# Editing a minibinder against NosL

The target was the nitrous oxide reductase accessory protein NosL from Nitrospirota.

Target sequence: MLVLLVFFSSGVASYAAEALKPNTKDKCSVCGMIVHPSPQWVAQIIFKDGSYAMFDGPKDMLKYYHNMPKYNKDKTQADISDIYVTDYYTAKPVKAQDITFVTGSDVMGPMGKEYVPVSDDKVKTFMVDHKGGKSVKFADIKAEDLSGEMPAQHKGH

Starting binder: DKELEKLMKVFKKNPGLLINVKRIAEGDYIEEMLEEFMEAYKDLGLLPPEVKNPKEFKKYLKKLFKKYEKEFEEFIKKHQ

Backbone model:
């Protein structure tokens, strides 16, 4: 009987590798916007210790990921267990490395222009339906892309 | 009221925007939120041309929320 109480959170920390549903108090770790009203835009970083950062869209998740000392002095990329975004078409969580991001389309998130997560097999359809854009994989998005992401080049509307 | 119609058209597509306008108006924000939110407002075609910096933007949002408080609170209640 005693053993169950002692096993505390070991399995929970390992289990935190699955996508979480934001609670009503969760705020974006970059901009501070409340996350839950826009569930189709949710992004999250889950850390190996079971803690997490929530985001109201992939753009702020990427800003956080590429400049973690600014947003979380206690963590580095090496502490990350998983990164989830929300698939544009299915509205289901998907690992960031397993999906394509489309920039420069006419689709706007809660923070304006976005890196829209789109299943690889639907990218062409998405670009036709949403007035073009550029596809990029998670690993190919660099810090330089984000700091200059807002200058004139992404005014696709 | 054409201003309200324009704002509500955007807020219906992005309910989180109005919830966060209320938070800024009440002082519940960080500086990054003001900066990013101002750029989002500009991208959405909502930023008045006379609003040139985050300090002016905060004042604008406070005035905006007071002006349409009834309509905005009803919307927020429905979407929280």
């Amino acid at each position: 009987m005693l053993v169950l109480l002692v096993f505390f959170s070991s399995g929970v920390a390992s289990y935190a590798a699955e996508a979480l549903k934001p609670n009503t108090k969760d705020k974006c770790s970059v901009c501070g916007m409340i996350v839950h009203p826009s569930p189709q835009w949710v992004a999250q970083i889950i850390f190996k210790d079971g803690s997490y950062a929530m985001f109201d869209g992939p753009k702020d998740m990427l800003k956080y990921y590429h400049n973690m000392p600014k947003y979380n002095k206690d963590k580095t990329q090496a502490d990350i267990s998983d990164i989830y975004v929300t698939d544009y078409y299915t509205a289901k969580p998907v690992k960031a490395q397993d999906i394509t991001f489309v920039t420069g389309s006419d689709v706007m998130g809660p923070m304006g222009k976005e890196y829209v997560p789109v299943s690889d097999d639907k990218v062409k359809t998405f670009m036709v339906d949403h007035k073009g854009g550029k596809s990029v994989k998670f690993a190919d998005i660099k810090a330089e892309d984000l700091s200059g992401e807002m200058p004139a080049q992404h005014k696709g509307h | 009221d054409k201003e309200l119609e324009k704002l509500m058209k955007v807020f219906k597509k992005n309910p989180g925007l109005l919830i966060n306008v209320k938070r800024i108006a009440e002082g519940d924000y960080i500086e990054e939120m003001l900066e990013e939110f101002m750029e989002a407002y500009k991208d959405l075609g909502l930023l008045p041309p006379e609003v040139k910096n985050p300090k002016e933007f905060k004042k604008y949002l406070k005035k905006l929320f007071k002006k349409y408080e009834k309509e905005f609170e009803e919307f927020i209640k429905k979407h929280q």

Every structure and outcome here was predicted by computation, and none was measured in an experiment.

## Helices 2 and 3 and the adjoining loops

The first design changed binder Ile30 to Ser and Glu36 to Lys, and predicted affinity decreased relative to the starting binder, the initial incumbent. Ile30 had rested against target Cys31, while Glu36 had formed a salt bridge with target Lys63. The variant could not be placed reliably, so either the lost hydrophobic contact or the reversed charge may have been responsible.

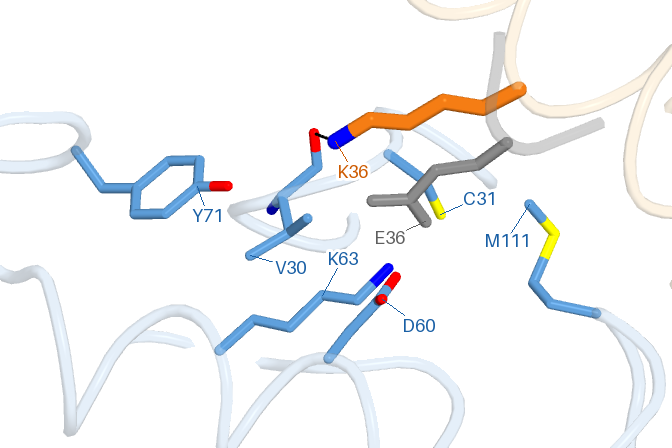
Glu36 to Lys near target Asp60, Lys63 and Met111, with the old side chain gray, the new one orange and target residues blue. Each close-up shows one of several predicted models, with close polar atoms joined by dashes; the text follows the consensus of the predictions, so the two can differ.

Changing binder Asn20 to Lys was predicted to diminish binding sharply. Asn20 had lain against target Met33 and hydrogen-bonded to the backbone of target Ile34. No dependable binding mode emerged, but a long, charged side chain plausibly fitted badly where a compact amide had been.

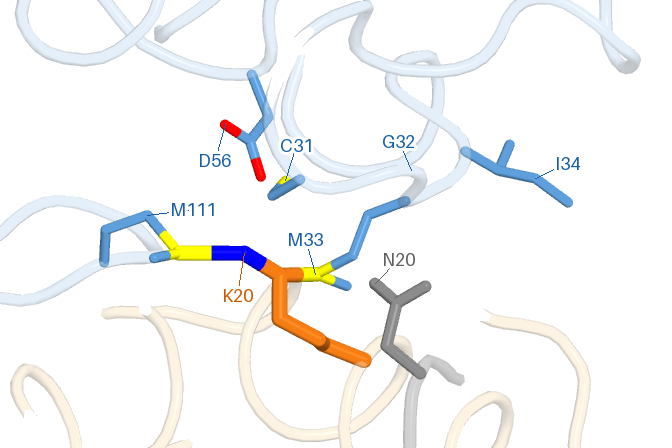
Asn20 to Lys beside target Met33 and Ile34.

With Gly16 to Thr and Asp43 to Tyr, the binder was expected to be weaker. Gly16 had only grazed target Met33, Pro37 and Ser38, and Asp43 had touched target Lys113. Both edits added bulk, but the uncertain placement left the cause open.

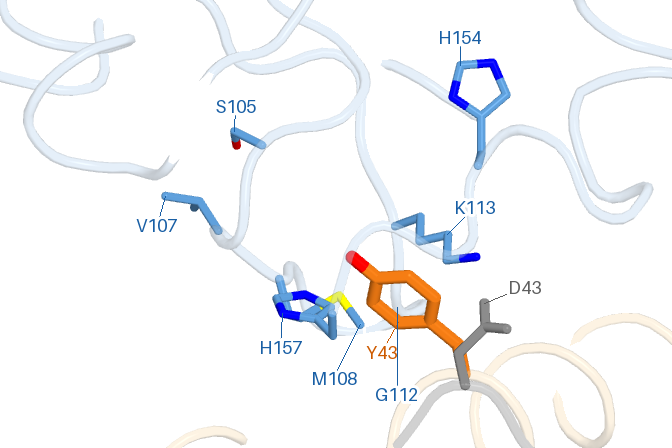
Asp43 to Tyr near target Met108 and Lys113, with the variant overlaid on the earlier pose.

The modelled interface also deteriorated with binder Asn14 to Leu and Asp43 to Gly. Asn14 had sat at the fringe of the target's Met108–Pro110 loop. Leucine has no side-chain hydrogen-bonding groups, and glycine tends to loosen a helix, though the model was too unsettled to implicate either.

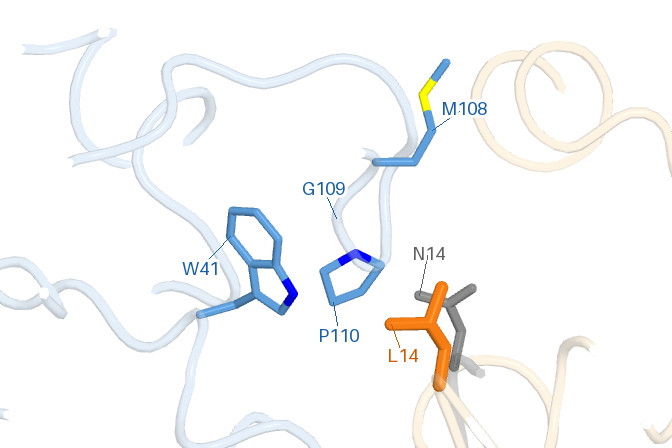
Asn14 to Leu near target Met108, Gly109 and Pro110.

Binder Arg23 to Lys together with Glu32 to Met was predicted to be harmful. Arg23 had hydrogen-bonded to the backbone of target Gly32, despite sitting near the similarly charged target Lys27. Glu32 had engaged target Lys70 and Tyr71. The new contacts were unresolved, but lysine kept the unfavorable charge and methionine could not form a salt bridge.

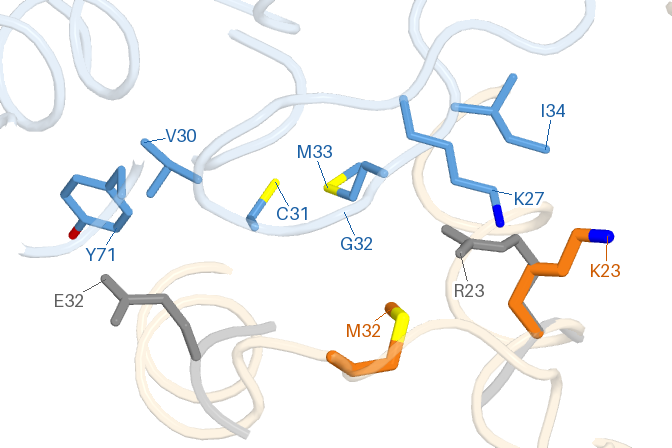
Arg23 to Lys and Glu32 to Met near target Lys27, Gly32 and Tyr71, with the variant overlaid on the earlier pose.

Predicted affinity decreased with binder Asp43 to Ser and Gln80 to Asn, again without a trustworthy pose. Terminal Gln80 had hardly reached target His36. Removing the acid beside target Lys113 was a shared feature of the designs edited at position 43, which made it a suspect, although it was never tested alone.

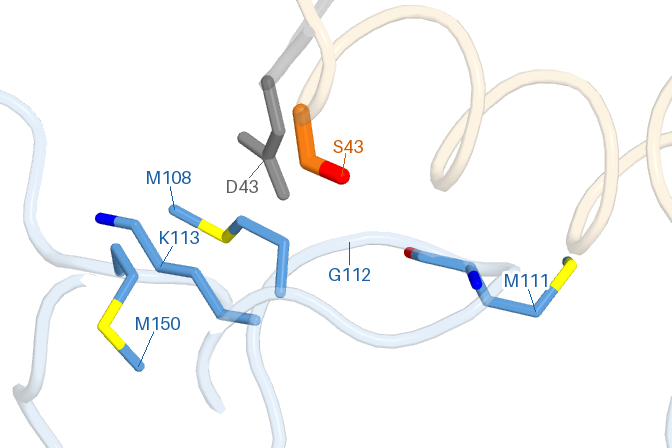
Asp43 to Ser near target Gly112 and Lys113.

Pairing Ile30 to Thr with Glu36 to Lys gave a binder expected to be weaker than the incumbent. Threonine preserved the branched shape that had met target Cys31, but the charge facing target Lys63 was still reversed. The docking remained unclear, and the effects could not be separated.

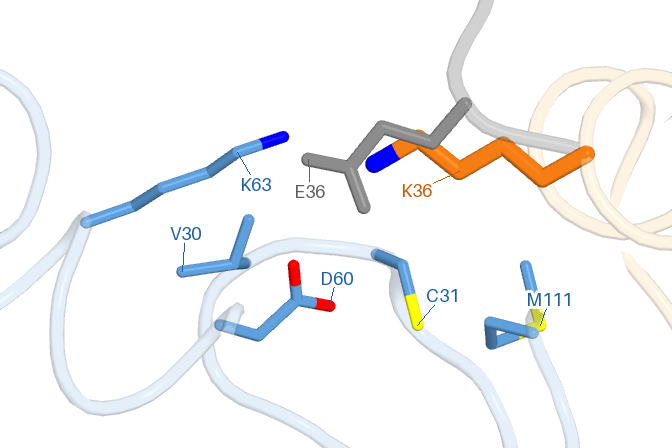
Glu36 to Lys near target Cys31, Asp60 and Lys63.

## Helix 2 between the target's Met33 and Pro110 loops

Binder Gly16 to Gln with Tyr41 to Phe was predicted to boost binding, and this design became the incumbent. Where glycine had offered almost nothing, Gln16 lay against target Met33, Ile34 and Pro37 and hydrogen-bonded to the Ile34 backbone. Binder position 41 made no lasting target contact before or after. Filling the space at 16 was the likelier explanation, though neither edit was isolated.

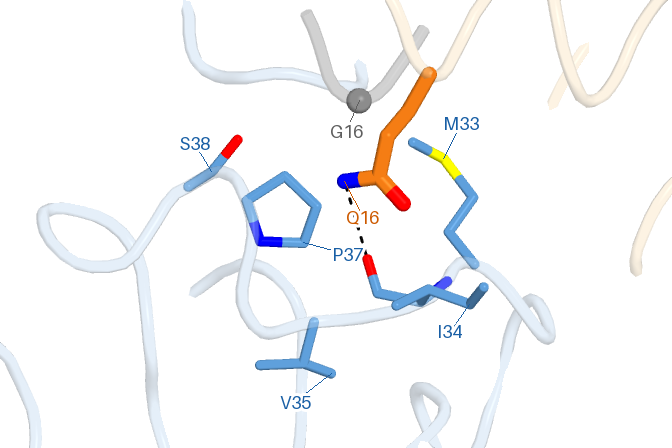
Gly16 to Gln beside target Met33, Ile34 and Pro37.

The modelled interface improved when binder Leu17 to Phe and Arg23 to Gln were added, and both were carried into a new incumbent. Phe17 covered target Met108, Met111 and Gly112, in a loop that leucine had only brushed. Gln23 met target Met33, giving up arginine's backbone hydrogen bond but removing the positive charge near target Lys27. Either change could have helped. The binder also shifted, bringing its Val10, Lys13 and Asn14 to target Met108, while its Gln16 lost several earlier contacts.

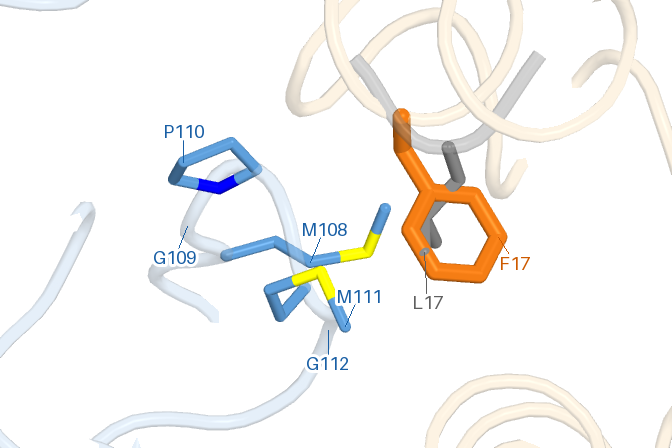
Leu17 to Phe beside target Met108, Met111 and Gly112, with the old binder overlaid on the new pose.

Binder Gln16 to Ile with Leu44 to Ser was predicted to be harmless but offered no gain, so the incumbent stayed. Ile16 kept the contact with target Pro110 and added target Met33, Pro37 and Ser38. Ser44 largely withdrew from target Met108 and Lys113, which leucine had touched. Gains and losses may have cancelled.

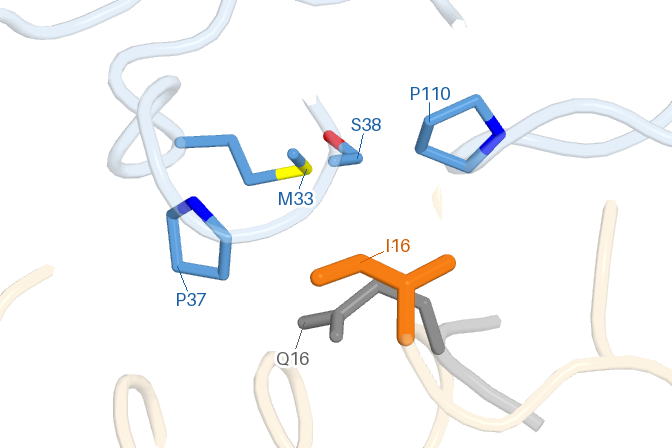
Gln16 to Ile among target Met33, Pro37, Ser38 and Pro110.

## Helix 3 and the residues facing the Met108 loop

Binder Glu36 to Lys, now on its own, made predicted affinity decrease steeply. Glutamate had paired with target Lys63 while tolerating nearby target Asp60. Lysine did the opposite, pairing with Asp60 and sitting close to Lys63. The salt bridges were apparently not interchangeable, although binder Val10, Lys13 and Asn14 also lost their packing against target Met108.

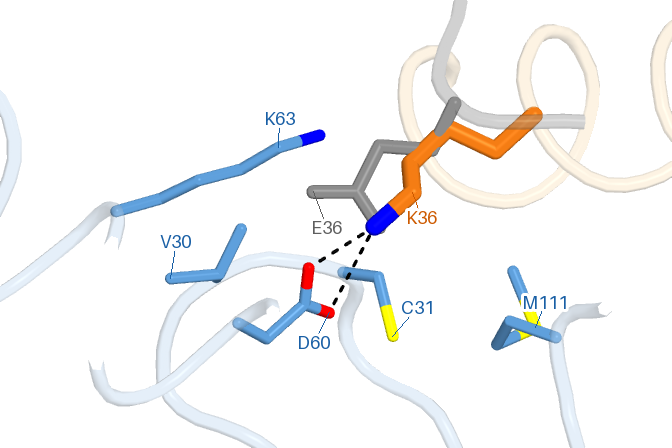
Glu36 to Lys near target Asp60 and Lys63.

The combination of binder Phe17 to Trp and Phe37 to Leu was predicted to diminish binding. Trp17 leaned on target Pro110 in place of Met108, Met111 and Gly112, and Leu37 scarcely reached target Met111, which Phe37 had covered. Poorer coverage of these methionines may have outweighed new contacts around target Pro37.

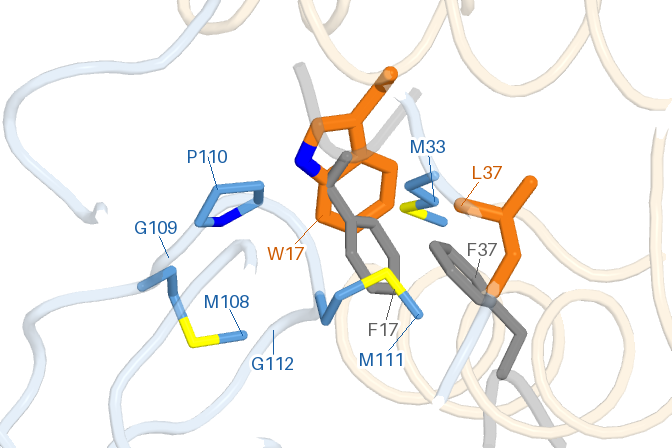
Phe17 to Trp and Phe37 to Leu near target Met108, Pro110 and Met111.

Shortening binder Glu32 to Asp and Glu36 to Ala made the modelled interface deteriorate badly. Asp32 lost the salt bridge to target Lys70 and the hydrogen bond to target Tyr71, while Ala36 could not pair with target Lys63. The binder changed position, suggesting that these long acids had together helped anchor helix 3.

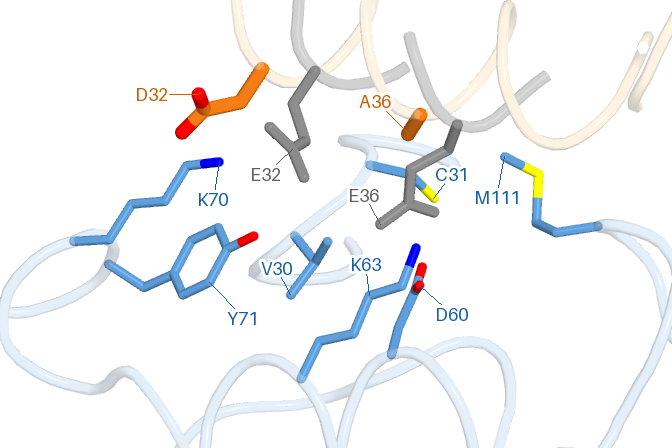
Glu32 to Asp and Glu36 to Ala near target Lys63, Lys70 and Tyr71.

A design with binder Phe17 to Arg and Gln23 to Ala was expected to bind far more weakly. It put a charge where the ring had met the target's Met108–Gly112 loop and trimmed the side chain touching target Met33. Both were plausible costs, but no credible arrangement was found to confirm them.

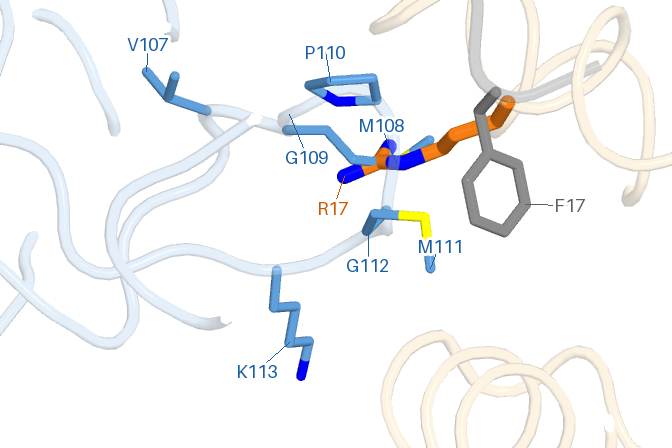
Phe17 to Arg near target Met108, Met111 and Gly112, with the variant overlaid on the earlier pose.

Binder Asn14 to Trp with Glu36 to Asn was predicted to be very harmful. Asn14 had hydrogen-bonded to the backbone of target Met108 and Gly109, a role a bulky indole would probably struggle to fill. Asn36 lacked the charge to pair with target Lys63. Where this variant would sit remained uncertain.

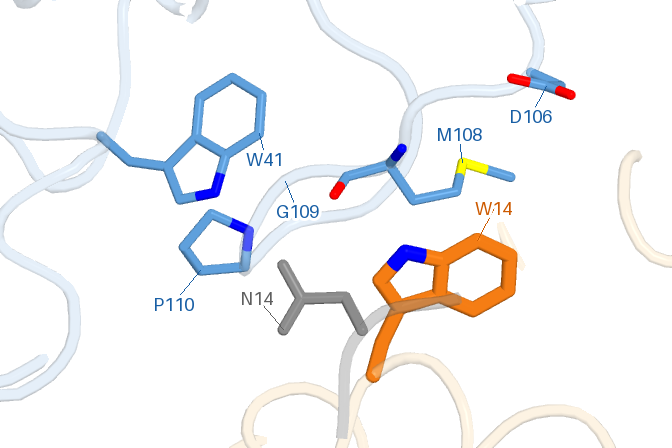
Asn14 to Trp near target Trp41, Met108 and Gly109.

Predicted affinity decreased with binder Phe17 to Leu and Glu36 to Asp. Leu17 only skimmed the target loop. Asp36 kept the salt bridge to target Lys63 and gained another to target Lys59, but lost contact with target Met111 as the binder shifted. Keeping the charge evidently did not suffice when both side chains shrank.

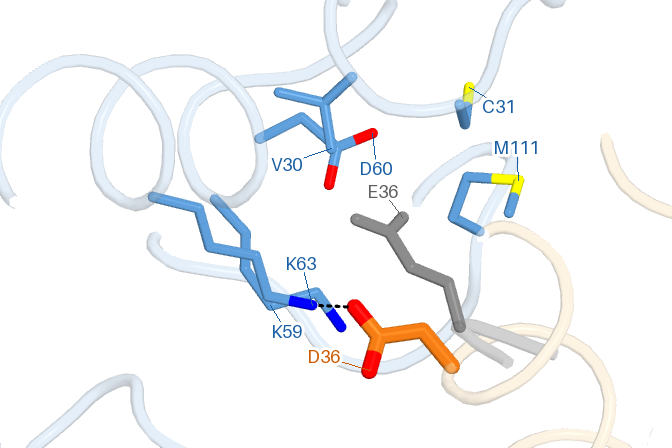
Glu36 to Asp near target Lys59, Asp60 and Lys63.

## The amide positions in and before helix 2

Binder Asn14 to Gln was predicted to boost binding greatly, and the design took over as incumbent. Gln14 kept the hydrogen bonds to the backbone of target Met108 and Gly109, while its packing moved from Met108 toward Pro110. Binder Gln16 regained target Met33 and hydrogen-bonded to target Ser38 and the Ile34 backbone, although binder Phe17 left target Met111 and Gly112. The extra methylene may have let the binder hold one target loop while settling against the other.

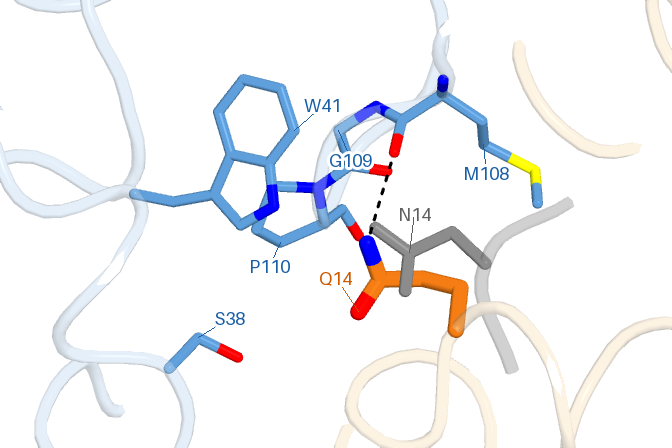
Asn14 to Gln beside target Met108, Gly109 and Pro110.

With binder Gln23 to Tyr, the modelled interface deteriorated markedly. In the incumbent, Gln23 had hydrogen-bonded to the backbone of target Gly32 and Ile34, whereas tyrosine merely rested against target Met33. Binder Gln14 and Gln16 also lost backbone hydrogen bonds, so the ring probably disturbed the seating of the whole helix.

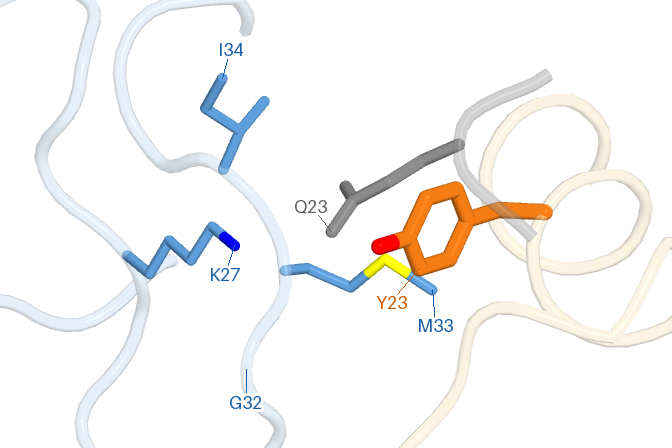
Gln23 to Tyr near target Gly32, Met33 and Ile34.

## The whole interface

The best design carried Asn14 to Gln, Gly16 to Gln, Leu17 to Phe, Arg23 to Gln and Tyr41 to Phe. It had a confidently modelled interface and was expected to be a much stronger binder than the starting sequence.

Final binder: DKELEKLMKVFKKQPQFLINVKQIAEGDYIEEMLEEFMEAFKDLGLLPPEVKNPKEFKKYLKKLFKKYEKEFEEFIKKHQ

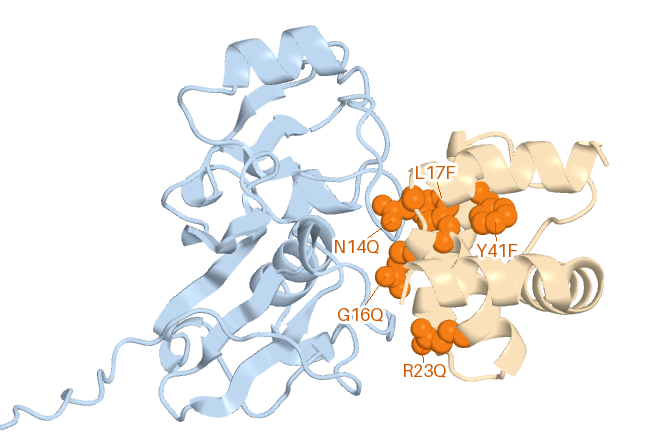
The final complex, with the target pale blue, the binder pale orange and side chains that differ from the start as orange spheres.

The predictions favored neutral amides facing the target's exposed loop backbone. Binder Gln14 and Asn20 hydrogen-bonded to the target's Met108–Pro110 stretch, while binder Gln16 and Gln23 did so along target Gly32–Ser38. Gln14 had the clearest individual support, and isoleucine at 16 was tolerated in a paired design.

They also favored keeping hydrophobic cover, with binder Phe17 on target Pro110, Ile19 on Pro37, Ile30 on Cys31, Met33 on the target's own Met33, Phe37 on Met111 and Leu44 on Met108. Binder acids completed the interface, with Glu36 at target Lys63, Glu32 at Tyr71, Asp28 at Lys27 and Asp43 at Lys113.

The clearest things to avoid, each predicted to be very harmful alone, were lysine at binder position 20 or 36 and tyrosine at 23. On the weaker evidence of paired edits, the predictions also disfavored shortening the binder's glutamates at 32 and 36, replacing its phenylalanines at 17 and 37, removing its acid at 43 or putting a hydrophobic side chain at 14.